# Fitting an antibody to a charged and greasy face of an excinuclease

How do you grip a surface where charged groups sit right beside greasy ones? Covering hydrocarbon is usually rewarding, but covering a charge costs it its water, and the binder must offer something in return. That is the problem on this largely helical face of an Acinetobacter excinuclease.

Here is the target: MSIQSIKKIVIALALTTSSMASVHAADTIHQFNFQDAVNRAVADGFLDGSVKFYLAGTKSGGKVIEKGLVTNKKTNGFAKSAESSCDHVLRSALIQLQNTAKARGANAVTNLVSFYKSNETRSTTTYDCAKGTAIAGVALKGDIVKF

And here is our starting antibody Fv: VH: QVQLVQSGAEVKKPGSSVKVSCKASGYTFTSYAVHWVRQAPGQGLEWIGYIDLSSGFTEYNQKFKDKATITADESTNTAYMELSSLRSEDTAVYYCARLRVDRDYWGQGTLVTVSS VL: DIQMTQSPSTLSASVGDRVTITCSASSSIASVHWYQQKPGKAPKLLIYTTSNLASGVPARFSGSGSGTEFTLTISSLQPDDFATYYCHQRNTEQYTFGQGTKVEVK

Co-folded model of the target and the binder:
């Protein structure tokens, strides 16, 4: 052990609290189950179930009506858990995707990937959610499809 | 059986506040949202807002964000809506509801009358 | 906000008439719900997601539409159908109702 080894916790902060805060101001990326979040939103009536949502690699086919549609949503999650904040903001994104798909005469959104800061992240089970001190955000990109 | 039972009618003076309760039974209270909707005499329906007990978030109609405060007490399975700075145009029947895709559950309504 | 405007505001009709109520949204939306309300009662869900009948709703009721224009139709009006009807949208986080259409005896 050495105070020097541990000082990166405190000493880098003693003279550079704003520097340490700037480094720690970056959002934490969380992965939560996508289908569980969709199912909750349907069960509570925020989604009507007429539009199916598929992460990339889990559903193929259909007529692509609009490719690469991006949605970005944020919410104020101050004093709330990452899980609760992220569930709420994903629900906002899913509502927007449902509305767009139905307006286009479609019944699915496929090839969904996380699209945080325009970086694609693929998962067959989870979505990415960025949570800082107060703000939670979800960005998705997917295709509007009719089966 | 899902039931939403609201508190009784209230008569209030302008400038005061009122807190309407909505006691839920027959379902898992903490898994769903409770919505509030009002209807002034002879007028249409207005959505006020909700509390989503599964996440703890509230949303308000922008018209009511400075008028209504929606809360809940999970220990008593009761949702509340408080109206502040009451004015005569706040006279209405106030409903609580659990809104689903294919089925709704509504309370019986609570008449709030604001008069001097 | 999505404004929902119903037409007509009041409709006089006789038993057996075909009744049509329209609902216009201020911008394109995915779907509407239709409610029936009688005096002194809470609203009753009639049609969900534009065209689906809620449980126990008679087949004379139907809904249709897309984009900004939606329609509730009663194919043959019955005495129980004299009521006020509301369209409603939940496509955004700002839920809105139409102003209502009162269907009354001619």
């Amino acid at each position: 052990m050495s105070i020097q080894s541990i000082k990166k916790i405190v000493i880098a902060l003693a003279l550079t609290t704003s520097s340490m805060a700037s480094v720690h101001a970056a959002d934490t990326i969380h992965q939560f189950n996508f289908q569980d979040a969709v199912n909750r939103a349907v069960a509570d009536g925020f989604l009507d179930g007429s539009v199916k949502f598929y992460l990339a690699g889990t559903k193929s086919g259909g007529k692509v009506i609009e490719k690469g549609l991006v949605t970005n949503k944020k919410t104020n999650g101050f004093a709330k858990s990452a899980e609760s904040s992220c569930d709420h903001v994903l629900r906002s994104a899913l509502i927007q995707l449902q509305n767009t798909a139905k307006a286009r005469g479609a019944n699915a959104v496929t090839n969904l990937v996380s699209f945080y800061k325009s970086n694609e992240t693929r998962s067959t089970t989870t979505y990415d959610c960025a949570k800082g001190t107060a703000i939670a955000g979800v960005a998705l990109k997917g295709d509007i499809v009719k089966f | 059986q899902v039931q939403l039972v609201q508190s009784g009618a209230e008569v209030k003076k302008p400038g005061s506040s009122v807190k309407v309760s909505c006691k839920a039974s027959g379902y898992t209270f903490t898994s769903y949202a409770v919505h509030w909707v009002r209807q002034a005499p002879g007028q249409g329906l207005e959505w006020i807002g909700y509390i989503d007990l599964s996440s703890g978030f509230t949303e308000y109609n922008q018209k009511f964000k400075d008028k209504a405060t929606i809360t809940a007490d999970e220990s008593t399975n009761t949702a509340y809506m408080e109206l502040s700075s009451l004015r005569s145009e706040d006279t209405a029947v106030y409903y609580c509801a659990r809104l689903r895709v294919d089925r709704d559950y509504w309370g019986q309504g609570t008449l709030v009358t604001v008069s001097s | 906000d999505i404004q929902m405007t119903q037409s007509p505001s009041t409709l006089s009709a006789s038993v057996g008439d075909r009744v049509t109520i329209t609902c216009s949204a201020s911008s394109s939306i995915a779907s509407v719900h239709w409610y029936q309300q009688k005096p002194g009662k809470a609203p009753k869900l009639l049609i969900y997601t534009t065209s689906n009948l809620a449980s126990g709703v008679p087949a004379r009721f139907s809904g249709s539409g897309s984009g900004t224009e939606f329609t509730l139709t009663i194919s043959s009006l019955q005495p129980d159908d004299f009521a006020t009807y509301y369209c409603h949208q939940r496509n955004t986080e700002q839920y809105t109702f139409g102003q209502g259409t009162k269907v009354e005896v001619k």

Numbering runs sequentially along each chain. Binder residues carry VH or VL, and unlabelled residues are the target's. Every structure and every effect on binding comes from computation, not experiment. Each round mutates the incumbent, our best design so far.

## Round 1: VH Asp52→Glu / VH Phe57→Ser / VL Ile29→Gln

VH Asp52 pairs with Arg91 but lies near Asp44. VH Phe57 rests against Thr75, Lys80, Ser85 and His88, while VL Ile29 grazes Asn99. Predicted binding after these mutations is sharply reduced. No reliable complex emerges, so we can only suspect the loss of the broad aromatic ring.

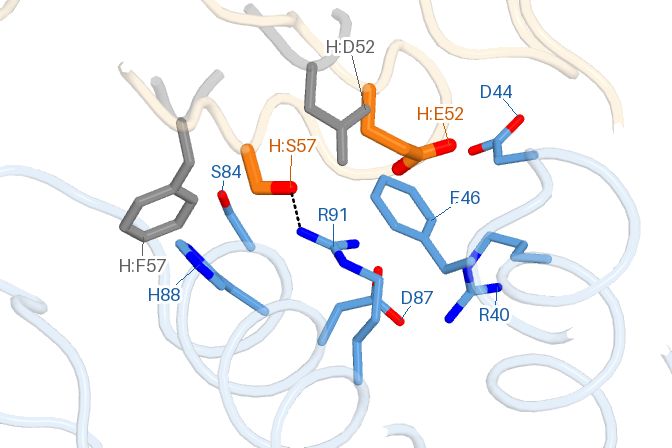
VH Phe57→Ser and VH Asp52→Glu near His88 and Arg91, with old side chains gray, new ones orange and target residues blue. In every panel, a dashed line is a polar contact in that particular model; a bond that most other predictions lack is treated as absent in the text.

## Round 2: VH Val101→Arg / VL Thr49→Ser / VL Tyr95→Trp

VH Val101 meets Gly45 and Asp48, VL Thr49 also meets Asp48, and VL Tyr95 just reaches Phe46. The expected effect on affinity is beneficial, and this becomes the incumbent.

VH Arg101 now lies along Val42 and Asp48, VL Ser49 stays against Asp48, and VL Trp95 settles onto Phe46. A larger ring on that phenylalanine and a positive charge near an acid could both help.

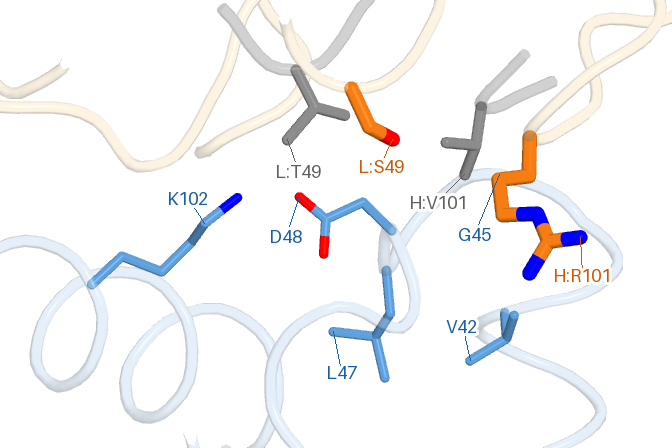
VH Val101→Arg and VL Thr49→Ser beside Val42 and Asp48.

## Round 3: VH Arg100→Phe / VL Thr92→Leu / VL Trp95→Leu

VH Arg100 skims Ala43, Asp44 and Gly45, VL Thr92 has no lasting partner, and VL Trp95 covers Phe46. Were the binder to take these on, we would expect a large loss of binding. The model cannot place it convincingly, perhaps because a helpful charge and a ring disappear together.

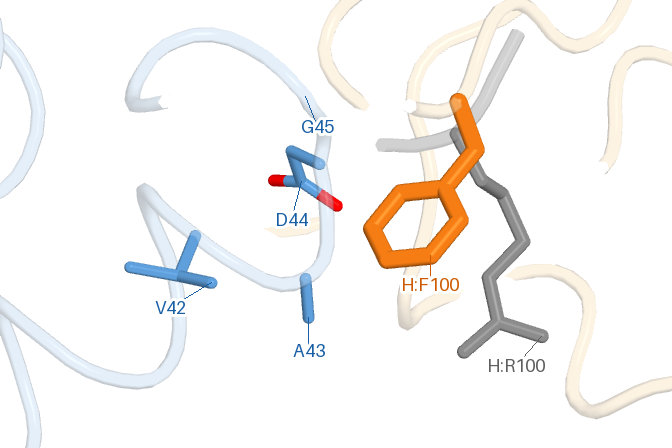
VH Arg100→Phe near Ala43, Asp44 and Gly45.

## Round 4: VH Tyr32→Leu / VL Ser31→Asn / VL Ser49→Asn

VH Tyr32 brushes Asp44, VL Ser31 hydrogen-bonds to Asp48, and VL Ser49 leans on that same acid. In the model, the mutations leave the binder about as sticky as before, so the incumbent stays.

VH Leu32 loses touch, while both asparagines hydrogen-bond to Asp48, VL Asn49 through the target's backbone. Elsewhere, VH Asp52 loses its Arg91 salt bridge but escapes Asp44. Gains and losses may cancel.

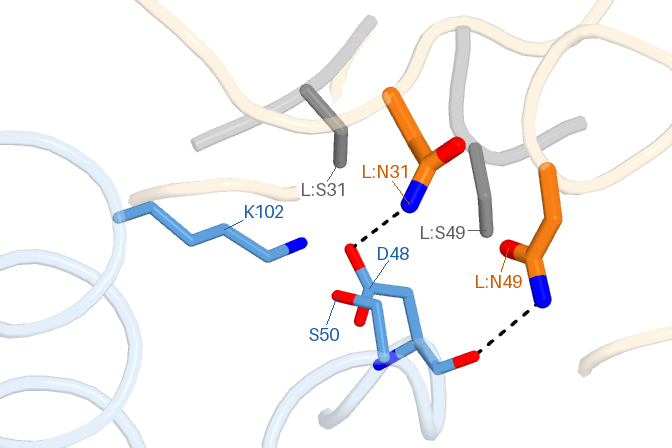
VL Ser31→Asn and VL Ser49→Asn around Asp48.

## Round 5: VH Tyr50→Phe / VL Glu93→Asp

VH Tyr50 contacts Phe46 and hydrogen-bonds to Arg91, and VL Glu93 hydrogen-bonds to Ser92. This variant's computed affinity is far lower than the incumbent's. We have no trustworthy structure to inspect, but deleting a hydroxyl and shortening an acid could break those hydrogen bonds.

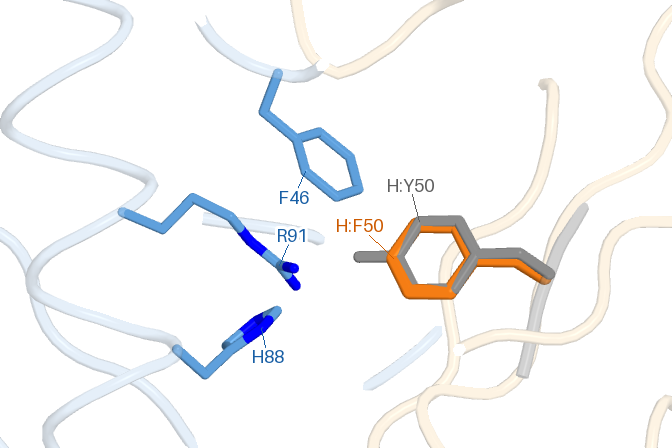
VH Tyr50→Phe among Phe46, His88 and Arg91.

## Round 6: VH Leu99→Phe / VL Ala30→Phe

VH Leu99 lightly touches Asp44 and Gly45, and VL Ala30 sits against Lys102. With both mutations, predicted binding is reduced.

VH Phe99 still makes only glancing contact. VL Phe30 spreads over Asn99, Lys102 and Ala103, while VL Ser49 leaves Asp48. Extra bulk against a mostly polar patch may nudge the binder out of place.

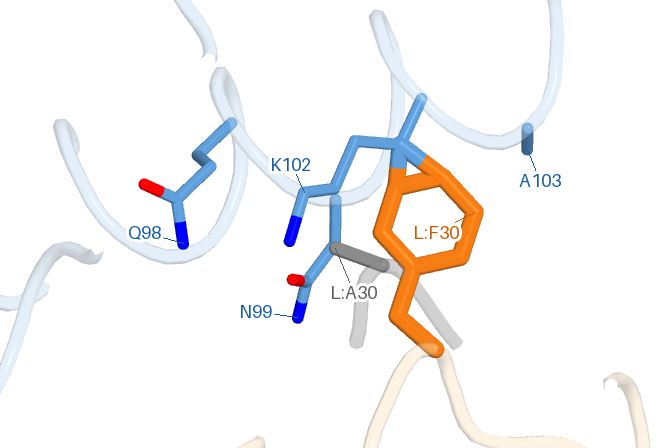
VL Ala30→Phe beside Asn99, Lys102 and Ala103.

## Round 7: VH Ala33→Leu / VL Thr92→Ser

VH Ala33 hydrogen-bonds to Asp44 through its backbone, and VL Thr92 has no regular contact. The predicted effect on affinity is strongly beneficial, and we carry both forward.

VH Leu33 trades that bond for a snug contact with Asp44, and VL Ser92 grazes Phe46 and Ile95. Now notice the neighbours. VH Arg100 forms a salt bridge with Asp44, VH Arg101 bonds backbone to backbone with Ala43, and VH Asp52 leaves both Asp44 and Arg91. The gain plausibly comes from this reseating, which gives Asp44 an opposite charge for company.

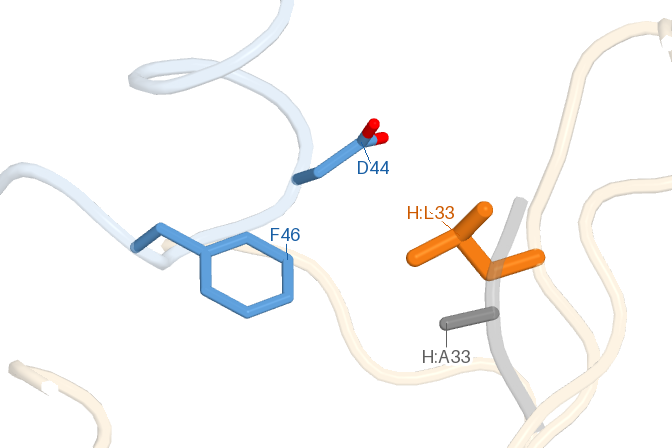
VH Ala33→Leu next to Asp44 and Phe46.

## Round 8: VH Phe57→Tyr / VL Ser49→Thr / VL Arg90→Asn

VH Phe57 lies on Lys80, Ser84 and His88, VL Ser49 brushes Asp48, and VL Arg90 rests on Gly45. Were we to adopt these, the modelled result would be a steep loss of binding.

VH Tyr57 gives up Ser84, VL Thr49 closes on Asp48, and VL Asn90 bonds to the Gly45 backbone. VL Ser31 slips off Asp48. These modest shifts hardly explain such a drop.

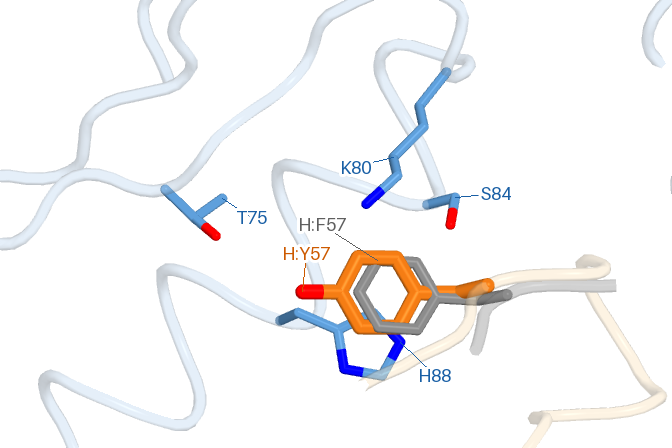
VH Phe57→Tyr near Lys80, Ser84 and His88.

## Round 9: VL Ser31→Phe / VL Ser49→Thr / VL Glu93→Ile

VL Ser31 contacts Asp48, which VL Ser49 only skims. VL Glu93 touches His88, pairs with Arg91 and hydrogen-bonds to Ser92. The mutations make the binder stickier in the model, giving us a new incumbent.

VL Phe31 stretches across Phe46, Leu47 and Asp48, the restored VL Thr49 meets Asp48, and VL Ile93 rests on Ser92. VH Tyr50 switches its hydrogen bond from Arg91 to His88. Covering the greasy loop may outweigh both the lost salt bridge and VH Asp52's new proximity to Asp87.

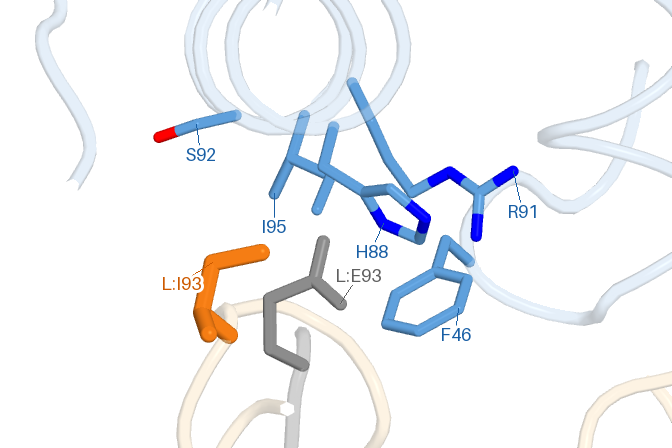
VL Glu93→Ile near His88, Arg91 and Ser92.

## Round 10: VH Glu59→Ser / VL Phe31→Lys

VH Glu59 just reaches Thr75, and VL Phe31 spans Phe46 to Asp48. The variant's affinity appears, by calculation, much lower.

VH Ser59 brushes His88, from which VH Asp52 withdraws. VL Lys31 keeps only Asp48, with no salt bridge. Uncovering Phe46 and Leu47 is a likely cost.

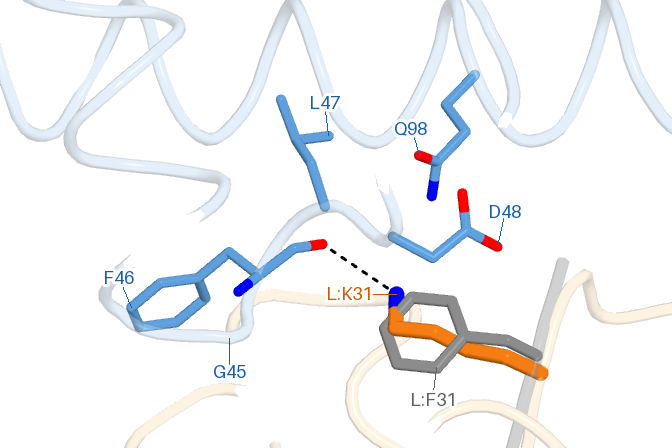
VL Phe31→Lys beside Phe46, Leu47 and Asp48.

## Round 11: VH Arg100→Phe / VL Phe31→Tyr

VH Arg100 holds Asp44 and the Ala43 backbone, and VL Phe31 covers the Phe46 loop. Binding after this pair is predicted to fall heavily. No dependable arrangement appears. Phenylalanine cannot supply the arginine's polar bonds, though the added tyrosine hydroxyl may also matter.

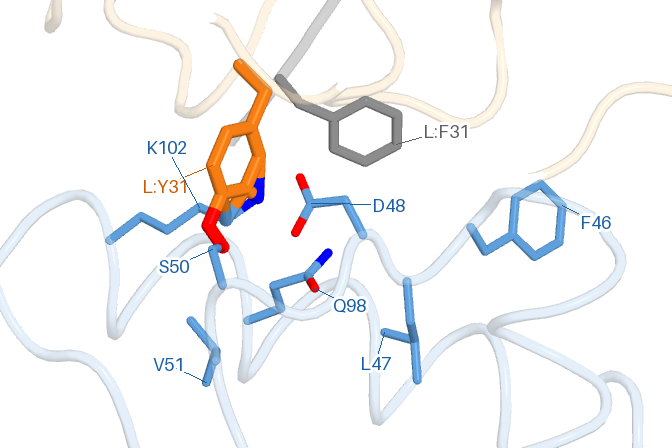
VL Phe31→Tyr near Phe46, Leu47 and Asp48.

## Round 12: VH Ser55→Asp / VH Arg101→Lys / VL Ser92→Thr

VH Ser55 grazes Ser84, and VL Ser92 grazes Phe46 and Ile95. VH Arg101 touches Val42 and bonds to the backbones of Ala43 and Asp48. The computed effect on affinity is detrimental.

VH Asp55 gains a hydrogen bond to Ser84. VH Lys101 keeps its bonds but loses Val42, VL Thr92 loses Phe46, and VL Ile93 leaves Ser92. The new bond apparently cannot repay the looser fit.

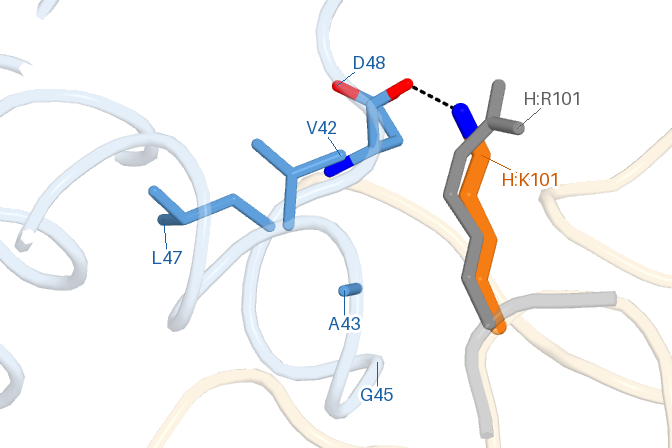
VH Arg101→Lys among Val42, Ala43 and Asp48.

## Round 13: VH Phe57→Gln / VL Arg90→Met / VL Ile93→Leu

VH Phe57 covers Thr75, Lys80, Ser84, Ser85 and His88. VL Arg90 skims Asp44 through Phe46, and VL Ile93 meets Ser92. Were these adopted, a major loss of binding would be expected.

VH Gln57 bonds to Lys80 and keeps His88 but abandons the rest. VL Met90 meets Gly45, and VL Leu93 moves to Phe46 and Arg91. VH Tyr50 and VH Asp52 shift from His88 toward Arg91. A flexible amide probably fills this patch less well than a flat ring.

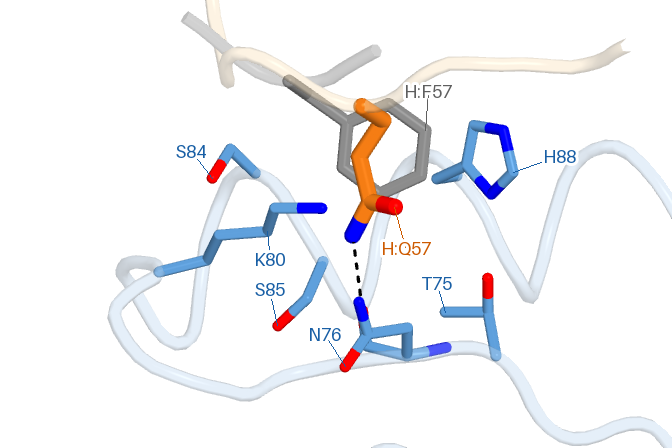
VH Phe57→Gln near Thr75, Lys80 and His88.

## Round 14: VH Phe57→Lys / VH Leu99→Asn / VL Phe31→Asp

VH Phe57 occupies the patch around His88, VH Leu99 brushes Asp44, and VL Phe31 lies over Phe46 and Leu47. The mutations render the modelled binder less sticky.

It also docks differently. VH Lys57 drifts to Gln35 and Asn39, VH Asn99 bonds to the Ala43 backbone, and VL Asp31 bonds to His88, uncomfortably near Asp87. Those rings may have helped set the orientation.

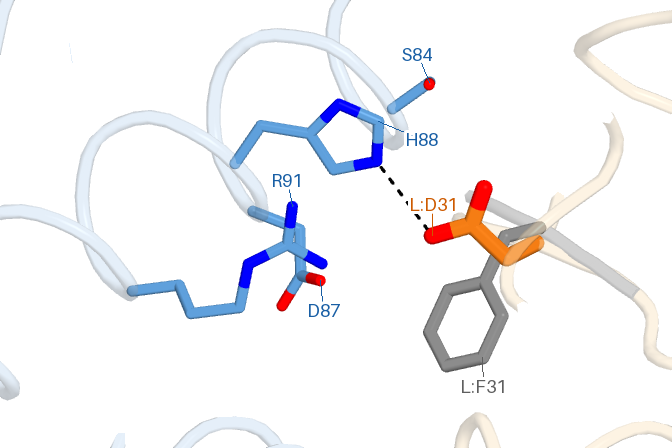
VL Phe31→Asp near Asp87 and His88, with the old binder laid onto the new pose.

## Round 15: VH Arg100→Ile / VL Trp95→Tyr

VH Arg100 grips Ala43 and Asp44, and VL Trp95 sits on Phe46. Predicted affinity comes out far below the incumbent's.

VL Tyr95 still reaches Phe46, but VH Ile100 merely grazes Ala43. VH Ser31 picks up a hydrogen bond to Asp44, probably a poor substitute for the salt bridge.

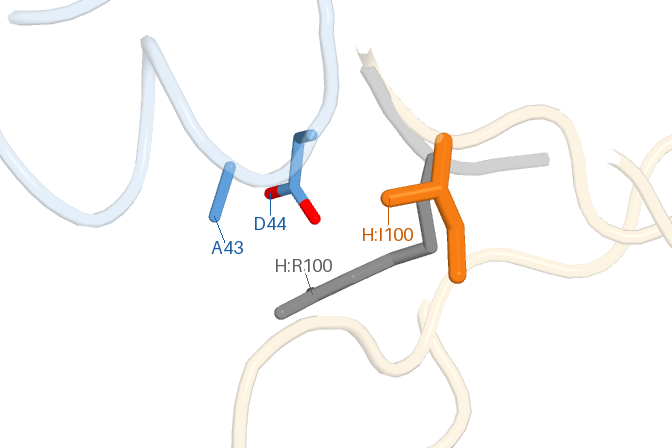
VH Arg100→Ile beside Ala43 and Asp44.

## What this target wants

The best design comes from round 9, with a confidently modelled interface and far stronger predicted binding than the start. It carries VH Ala33→Leu / VH Val101→Arg / VL Ser31→Phe / VL Thr92→Ser / VL Glu93→Ile / VL Tyr95→Trp.

Here is its sequence: VH: QVQLVQSGAEVKKPGSSVKVSCKASGYTFTSYLVHWVRQAPGQGLEWIGYIDLSSGFTEYNQKFKDKATITADESTNTAYMELSSLRSEDTAVYYCARLRRDRDYWGQGTLVTVSS VL: DIQMTQSPSTLSASVGDRVTITCSASSSIAFVHWYQQKPGKAPKLLIYTTSNLASGVPARFSGSGSGTEFTLTISSLQPDDFATYYCHQRNSIQWTFGQGTKVEVK

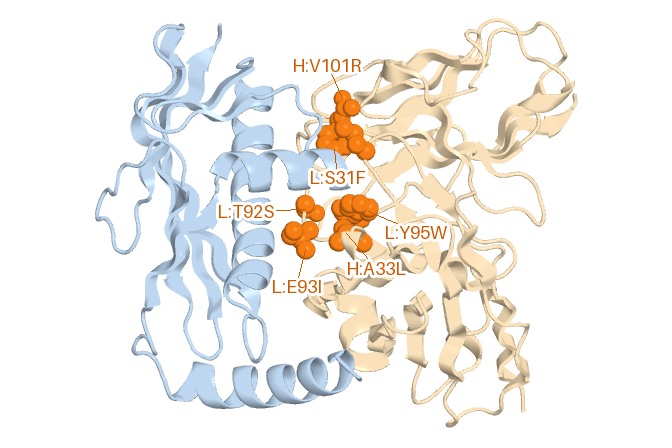
The whole final complex, target pale blue and binder pale orange, with side chains that differ from the start as orange spheres.

Mutations always came in groups, so each preference is an inference. The predictions favor surrounding Phe46 with large hydrophobic side chains: VH Leu33, VL Phe31 and VL Trp95. They favor VH Arg100 to pair with Asp44, and VH Arg101 to reach Val42 and the nearby backbone. Around His88, they favor VH Phe57 for coverage and VH Tyr50 for its ring and hydroxyl. A salt bridge to Arg91 looks dispensable.

They disfavor hydrophobic replacements for VH Arg100, polar replacements for VH Phe57, a charge in place of VL Phe31, and possibly bulk at VL Ala30. In these models, the target wants its greasy loop covered, Asp44 paired with a positive charge, and a plain aromatic ring beside His88.